# Designing an antibody Fv against a carboxypeptidase-like regulatory domain-containing protein

The target is a carboxypeptidase-like regulatory domain-containing protein from Aeoliella straminimaris, or possibly one domain of it.

Target sequence: MNRPGFSRLAFSMAAALLLSGCSTSDPMAVVTGVVTVGTTPVGPCSVQFHPVGGGRPIATTTEGEGSYQIALPPGTYNVVVRPSVHLPEGWKEGDPVPDPPVAVPKDYTQATTTKLQVKVEQPQDFTKDLQM

Starting Fv: VH: QVQLQESGPGLVKPSQTLSLTCTVSGDSFNKYNWNWIRQPPGKGLEYIGYIYIDGSTNYNPSLKSRVTISRDTSKNQFSLKLSSVTAADTAVYYCASGTLEYWGQGTLVTVSS VL: DVVMTQTPLSLPVTLGQPASISCKSSQSLLSDKGYLFLNWFQQRPGQSPKRLISLGFVRDSGVPDRFSGSGSGTDFTLKISRVEAEDVGVYYCWQLLKAPRTFGQGTKLEIK

Computed backbone of the complex, before any changes:
Amino acid sequence: MNRPGFSRLAFSMAAALLLSGCSTSDPMAVVTGVVTVGTTPVGPCSVQFHPVGGGRPIATTTEGEGSYQIALPPGTYNVVVRPSVHLPEGWKEGDPVPDPPVAVPKDYTQATTTKLQVKVEQPQDFTKDLQM
Amino acid sequence: QVQLQESGPGLVKPSQTLSLTCTVSGDSFNKYNWNWIRQPPGKGLEYIGYIYIDGSTNYNPSLKSRVTISRDTSKNQFSLKLSSVTAADTAVYYCASGTLEYWGQGTLVTVSS
Amino acid sequence: DVVMTQTPLSLPVTLGQPASISCKSSQSLLSDKGYLFLNWFQQRPGQSPKRLISLGFVRDSGVPDRFSGSGSGTDFTLKISRVEAEDVGVYYCWQLLKAPRTFGQGTKLEIK
């Protein structure tokens, strides 16, 4: 992508009241929603959006009632949900790992097995709930 | 909020034992594993080991023959001893809480004749 | 031992642009309950390291939401959505699933 005259604009973004219209990254959709297992909200947890065509996932976390928000470029994403826990300060290798408050079914914790998919067709904001 | 402070000599001669103490405040000492980490000047972090709440220890194998980590729960302190030091052991030494959430400010130990 | 390999080792970034730091482990850091046993740390110049992210993705209290962690078993990413001047420093990954616990080499983030 683009470099036209952009090196001088790095001097000040505030001065970029100028029309540096194509100087940012790809247009994004802000996607919001609620993550649930059945009807039970899952939070806090990690929500990772793995591009179907490859590349690094884009991640967010849910809030206490399972709500999430993430900015995504257009594309199709396999969605991985992983539980959030706090390890006890006395935890050592081989100790049991605490269970999360809401169990996430194992298939949804891996990009290769998840059934959750989100398609972003336009760089326009929308709501997508993620039910497991 | 846990606070940690390293103390001990800043200069140690080759072949001697490096000895540091970390003093802990702000929470119950017995809730935590306690860690030692070091950083040679201009280099990355190297994990040394920890002492677990039951007094058992786990050490980096590359240092294990020379390292002892111990604690005194009545003083809220834990200590590092590293024997037979060389110039390669010159580093900033940090103490830190269980999962490295809280860190001391670090103390430079120089090994020099 | 689990070897942690960070890339890049040096990362110059323009203010306001995204940055991405990779960490790869020689063994899986995924537990049987789906947790990623990898923490991220920031060390600003002249300061002690500060934990940013625990268990792959959980931000510590007071860490800005422009920092996020993600990963799969052996491949982990720390992302900064919009780099600020205060983000200058060295970033380390650290695994705690297998003894001995081990750090990556560090990634130095600089402003261009």

The site centres on a long target loop from S84 to P100, which mixes hydrophobic residues (V85, L87, W91, V97) with charged ones (E89, K92, E93, D95, D99). Nearby strands contribute S46, Q48, T61 and R82. Binder residues always carry VH or VL, and all others belong to the target. Numbering is sequential along each chain.

Every structure and outcome here is a computed view of the interface, and none comes from an experiment. Each variant is compared with the baseline, the best design so far, which is initially the starting Fv.

1. VH K31R, VL Y35F and VL L96S together give a predicted loss. VH R31 keeps the backbone hydrogen bond to target G90. VL F35 still lies against P83, V85 and V97 but lacks the hydroxyl that bonded to the P98 backbone, while VL S96 gives up a faint contact with L87. The missing hydroxyl may matter, though no mutation is isolated.

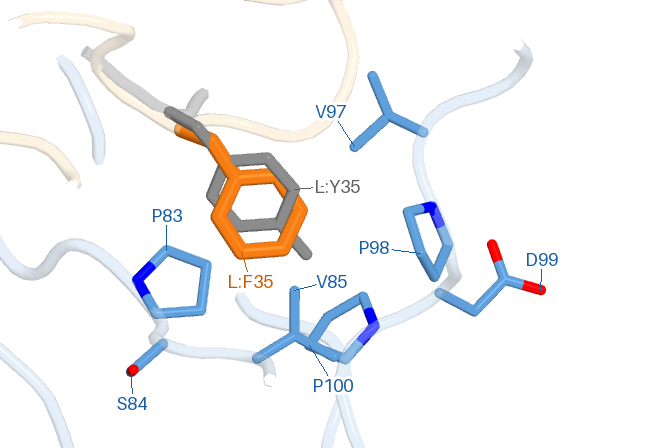
VL Y35F beside target P83, V85, V97 and P98, with the old side chain gray, the new one orange and target residues blue. These views use one predicted model apiece and draw its polar contacts as dashes; the text follows the consensus of the predictions, so the two can differ.

2. VL G56D is predicted to bind far better and becomes the baseline. Glycine had no stable contact, whereas aspartate forms a salt bridge with target R82 and a backbone hydrogen bond with S46. Pairing with the arginine's positive charge probably drives the gain, which comes even though VL Y35 loses its bond to P98.

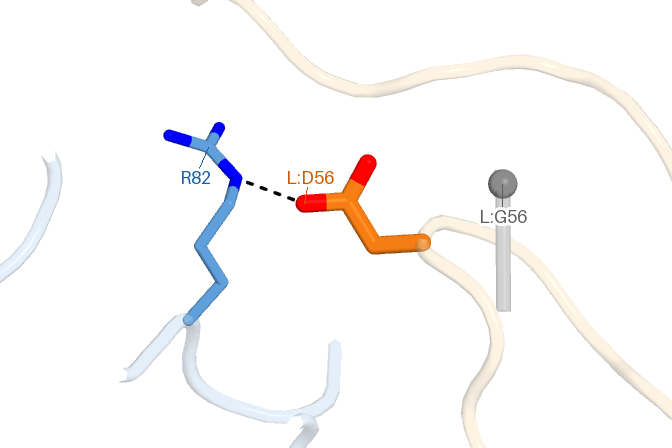
VL G56D and target R82.

3. VH Y32N brings a large predicted loss. Both side chains touch target E89, but the neighbouring VH K31 loses its backbone bond to G90, and VH I53 loses contact there too. The larger tyrosine may help hold this part of VH against the target loop.

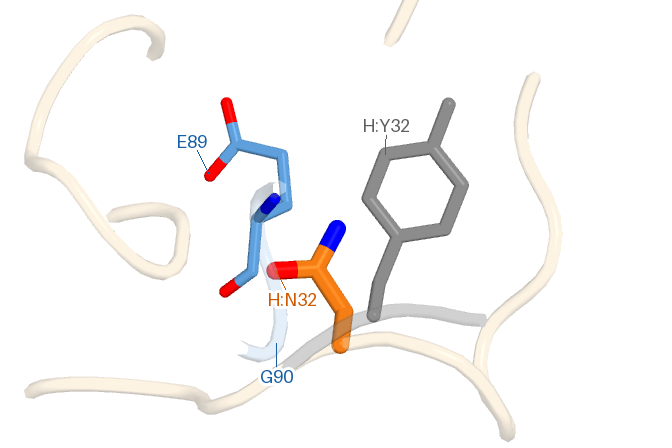
VH Y32N with target E89 and G90.

4. VL D56N makes a far poorer predicted binder. The salt bridge to target R82 and the bond to S46 disappear, leaving no lasting contact. Asparagine has nearly the shape of aspartate but is neutral, so the comparison strongly suggests that this position needs the charge.

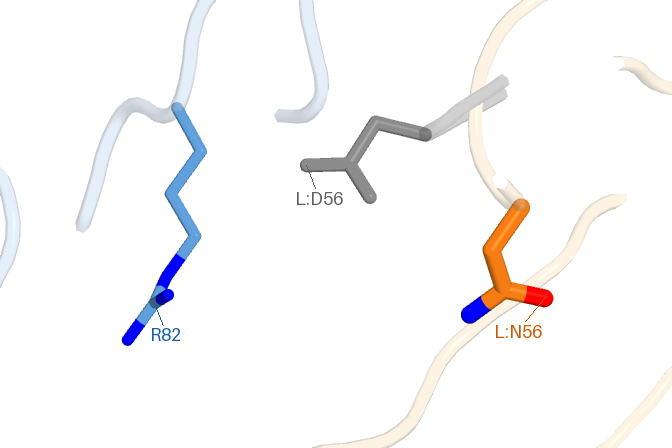
VL D56N and target R82.

5. VH N33T is a predicted gain and joins VL G56D in the baseline. Threonine makes the same hydrogen bonds as asparagine to the target backbone at E89, G90 and W91. Nearby, VH Y52 switches its hydrogen bond from E93 to D95, while VH D54 and VH S56 lose their links to K92. These exchanges do not clearly explain the gain, though the branched threonine might steady the local backbone.

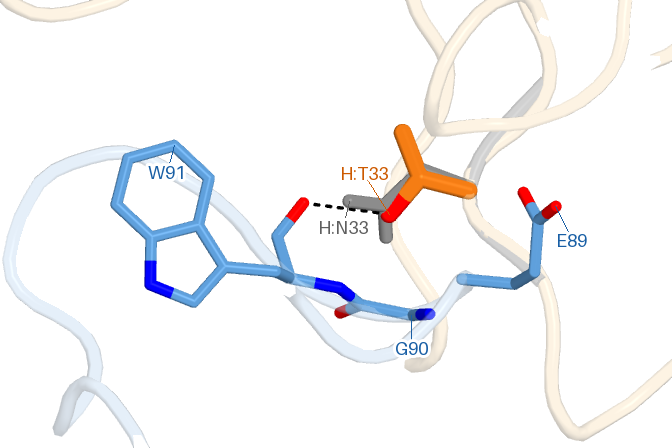
VH N33T with target E89, G90 and W91, the old binder superimposed on the new pose.

6. Combining VH T33Q, VH Y52D and VL L96V is predicted to be very harmful. VH Q33 retains only the bond to target W91. VH D52 gains a salt bridge to K92 but loses the tyrosine's contact with D95, and the shorter VL V96 no longer rests firmly against L87 and W91. The new charge pair apparently cannot make up for the lost fit.

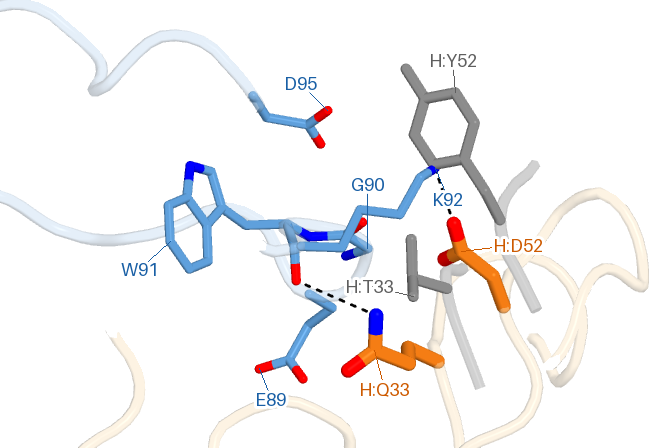
VH T33Q and VH Y52D with target E89 to K92 and D95.

7. With VH K31L, VH Y50R and VH I53P, the Fv is predicted to bind far worse. VH R50 forms a salt bridge with target E93, replacing a ring that lay along K92 and E93. VH P53 touches E89 and G90, but the pose shifts, and VH L31 lacks the backbone bond to G90. Disturbed backbone pairing is a plausible cause, though the three mutations cannot be separated.

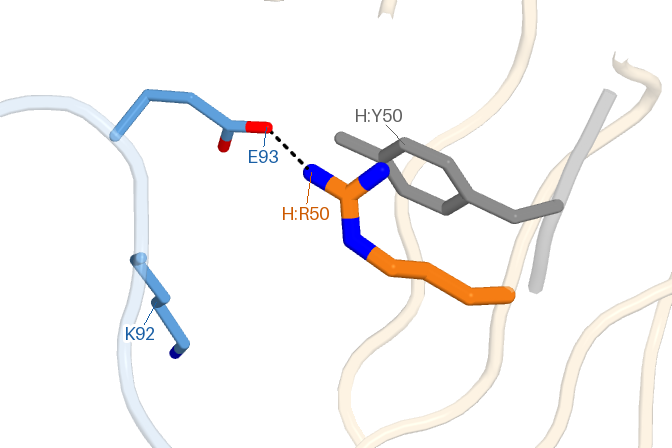
VH Y50R beside target K92 and E93.

8. A large predicted loss follows from VH T99Y, VH E101K and VL D56G. VH Y99 reaches more of the target loop, adding P88 and W91, and VH K101 removes a negative charge near E89 without making a contact itself. However, VL G56 forfeits the R82 salt bridge, and VH K31 and VH T33 lose backbone bonds. These losses probably outweigh the added contacts.

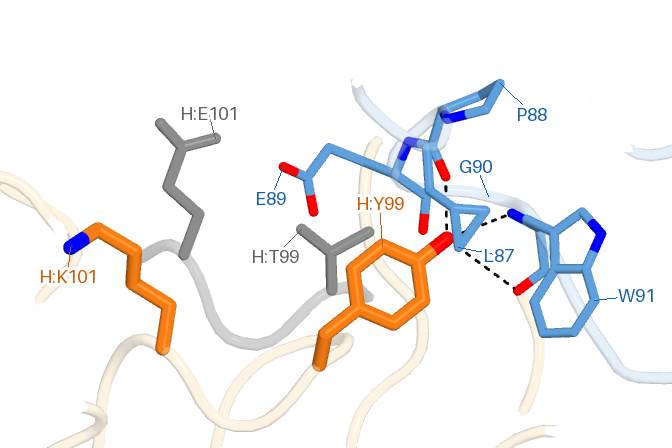
VH T99Y and VH E101K with target L87 to W91.

9. VH Y52D, VL Y35R and VL F57Q yield a much poorer predicted binder. In the baseline, VH Y52 meets target K92 and D95, VL Y35 covers V85 and V97, and VL F57 leans on Q48 and R82. The variant cannot be placed reliably, so its contacts are unknown. Replacing three aromatic rings with polar groups may remove too much packing at once.

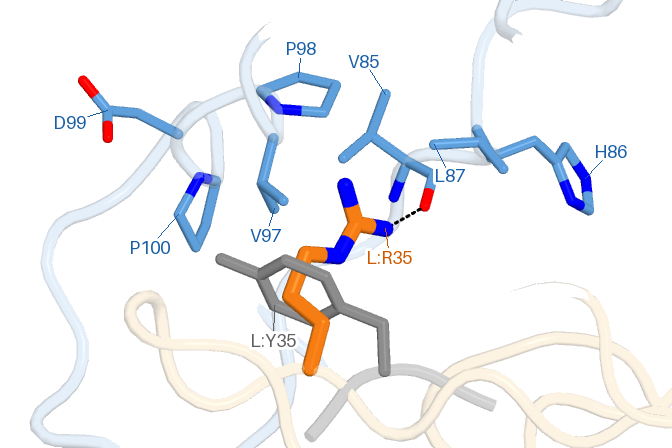
VL Y35R with target V85 to L87 and V97 to P100.

10. VH T33Y is predicted to bind much worse. Tyrosine touches target G90 and W91 and keeps the bond to the W91 backbone, but loses those to E89 and G90. Glutamine lost the same bonds in variant 6, whereas asparagine and threonine make them, which suggests that close backbone pairing needs a small side chain here.

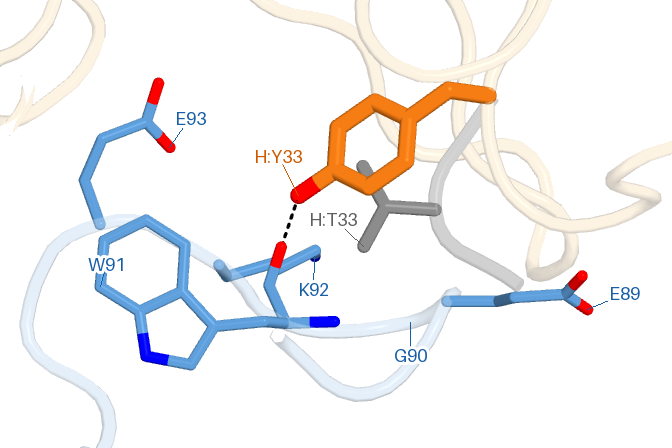
VH T33Y with target E89 to E93.

11. VL G34E is predicted to be harmless, with about the same outcome as the baseline, and is not carried forward. Glutamate preserves the backbone bond to target R82 and adds a salt bridge to K106. The contacts do not show why this brings nothing, but a salt bridge often only repays the cost of taking its charges away from water.

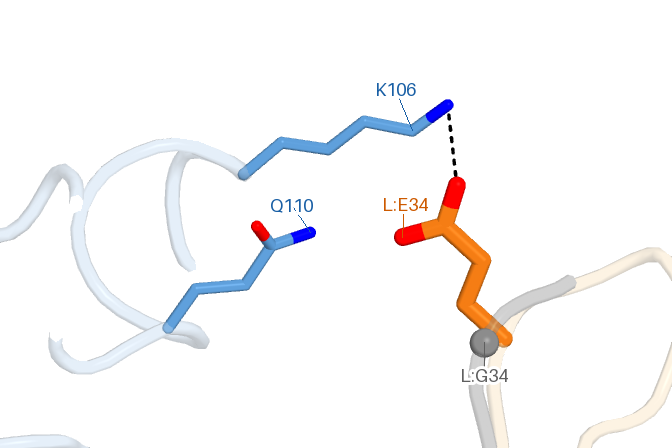
VL G34E with target K106 and Q110.

12. VL V58Y produces a predicted loss. Tyrosine keeps valine's contacts with target P44, C45 and S84, reaches T61 and H86, and hydrogen-bonds to E63. The adjacent VL R59, however, loses its backbone bond and packing with T61, so the ring may gain its contacts at a neighbour's expense.

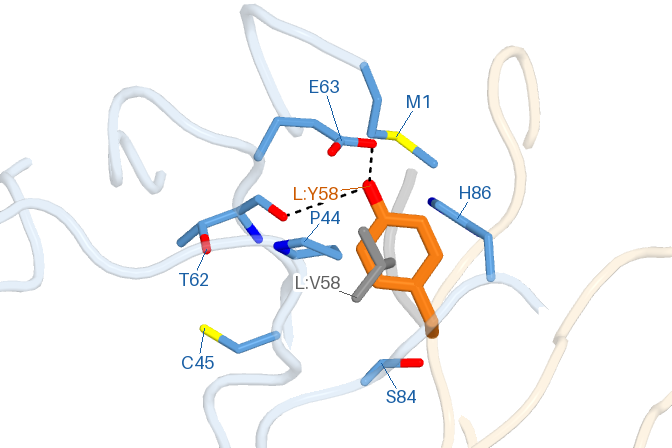
VL V58Y among target P44, C45, E63, S84 and H86.

13. VH Y52F leaves predicted binding essentially unchanged, and the baseline keeps tyrosine. Phenylalanine still lies against target K92 but loses the contact and hydrogen bond with D95. The hydroxyl therefore seems dispensable, and the ring against the lysine may be the useful part.

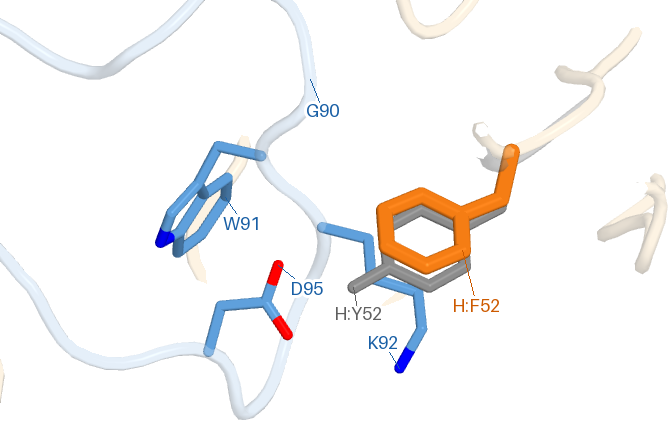
VH Y52F with target G90, W91, K92 and D95.

14. VH Y50H, VH Y52Q and VL L55R are together predicted to be very harmful. VH H50 only grazes target E93, where tyrosine made a hydrogen bond and also touched K92. VH Q52 still meets K92. VL R55 keeps the L87 contact and bonds to the V85 backbone, but puts a charge beside hydrophobic residues. Either that charge or the lost tyrosines could be responsible.

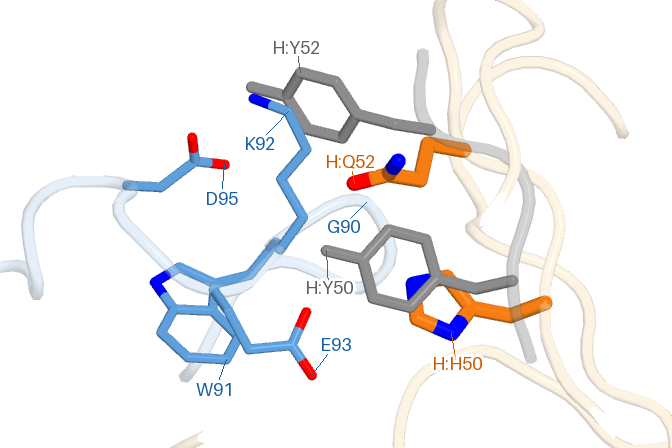
VH Y52Q and VH Y50H with target G90 to E93 and D95.

15. VH Y32R, VH T99N and VL F57L make a better predicted binder, and all three enter the baseline. VH R32 keeps the contact with target E89 and adds a salt bridge. VH N99 trades threonine's hydrogen bonds with E89 for bonding to the L87 backbone. VL L57 makes only light contacts where phenylalanine leaned on Q48 and R82, while its neighbours gain contacts with V85, P83 and S46. The salt bridge is an appealing explanation, but no variant tests it alone.

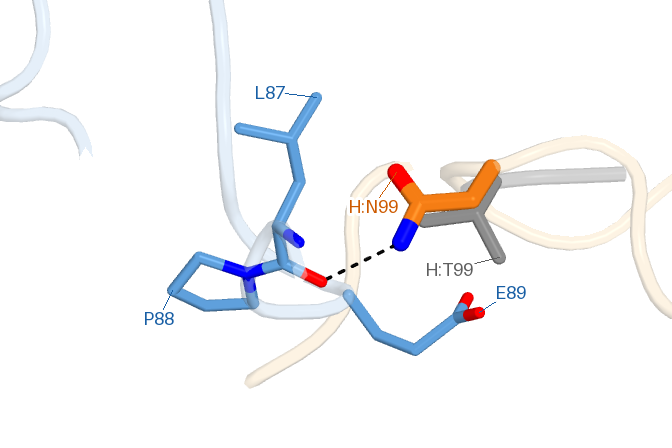
VH T99N with target L87, P88 and E89.

The best design overall is variant 15, which carries VH Y32R, VH N33T, VH T99N, VL G56D and VL F57L. It is predicted to bind far better than the starting Fv, and its interface is modelled with confidence.

Final Fv: VH: QVQLQESGPGLVKPSQTLSLTCTVSGDSFNKRTWNWIRQPPGKGLEYIGYIYIDGSTNYNPSLKSRVTISRDTSKNQFSLKLSSVTAADTAVYYCASGNLEYWGQGTLVTVSS VL: DVVMTQTPLSLPVTLGQPASISCKSSQSLLSDKGYLFLNWFQQRPGQSPKRLISLDLVRDSGVPDRFSGSGSGTDFTLKISRVEAEDVGVYYCWQLLKAPRTFGQGTKLEIK

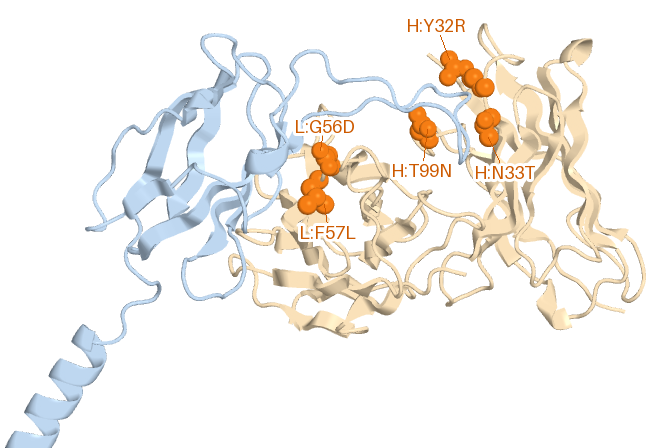
The final complex, with the target pale blue, the binder pale orange and side chains that differ from the start as orange spheres.

## What this target wants from a binder

The predictions most clearly favor a negative charge at VL 56, where aspartate pairs with target R82. Along target E89 to W91, they favor close backbone pairing with VH 31 and VH 33, and a small side chain at VH 33, preferably threonine. VH 32 appears to need a large side chain against E89: tyrosine does far better than asparagine, and arginine features in the best design, alongside VH N99 and VL L57.

The favored designs also keep aromatic rings at VH 50 and VH 52 beside target K92 and E93, with VL Y35, VL F37, VL L55 and VL L96 covering the loop's hydrophobic residues. That evidence is less direct, since it rests mostly on modelled contacts and combined mutations.

The predictions argue against neutralizing VL D56, adding bulk at VH 33 or VL 58, and replacing several interface aromatics with polar residues at once. They give little reason to add a salt bridge or extra contact at the cost of existing backbone hydrogen bonds.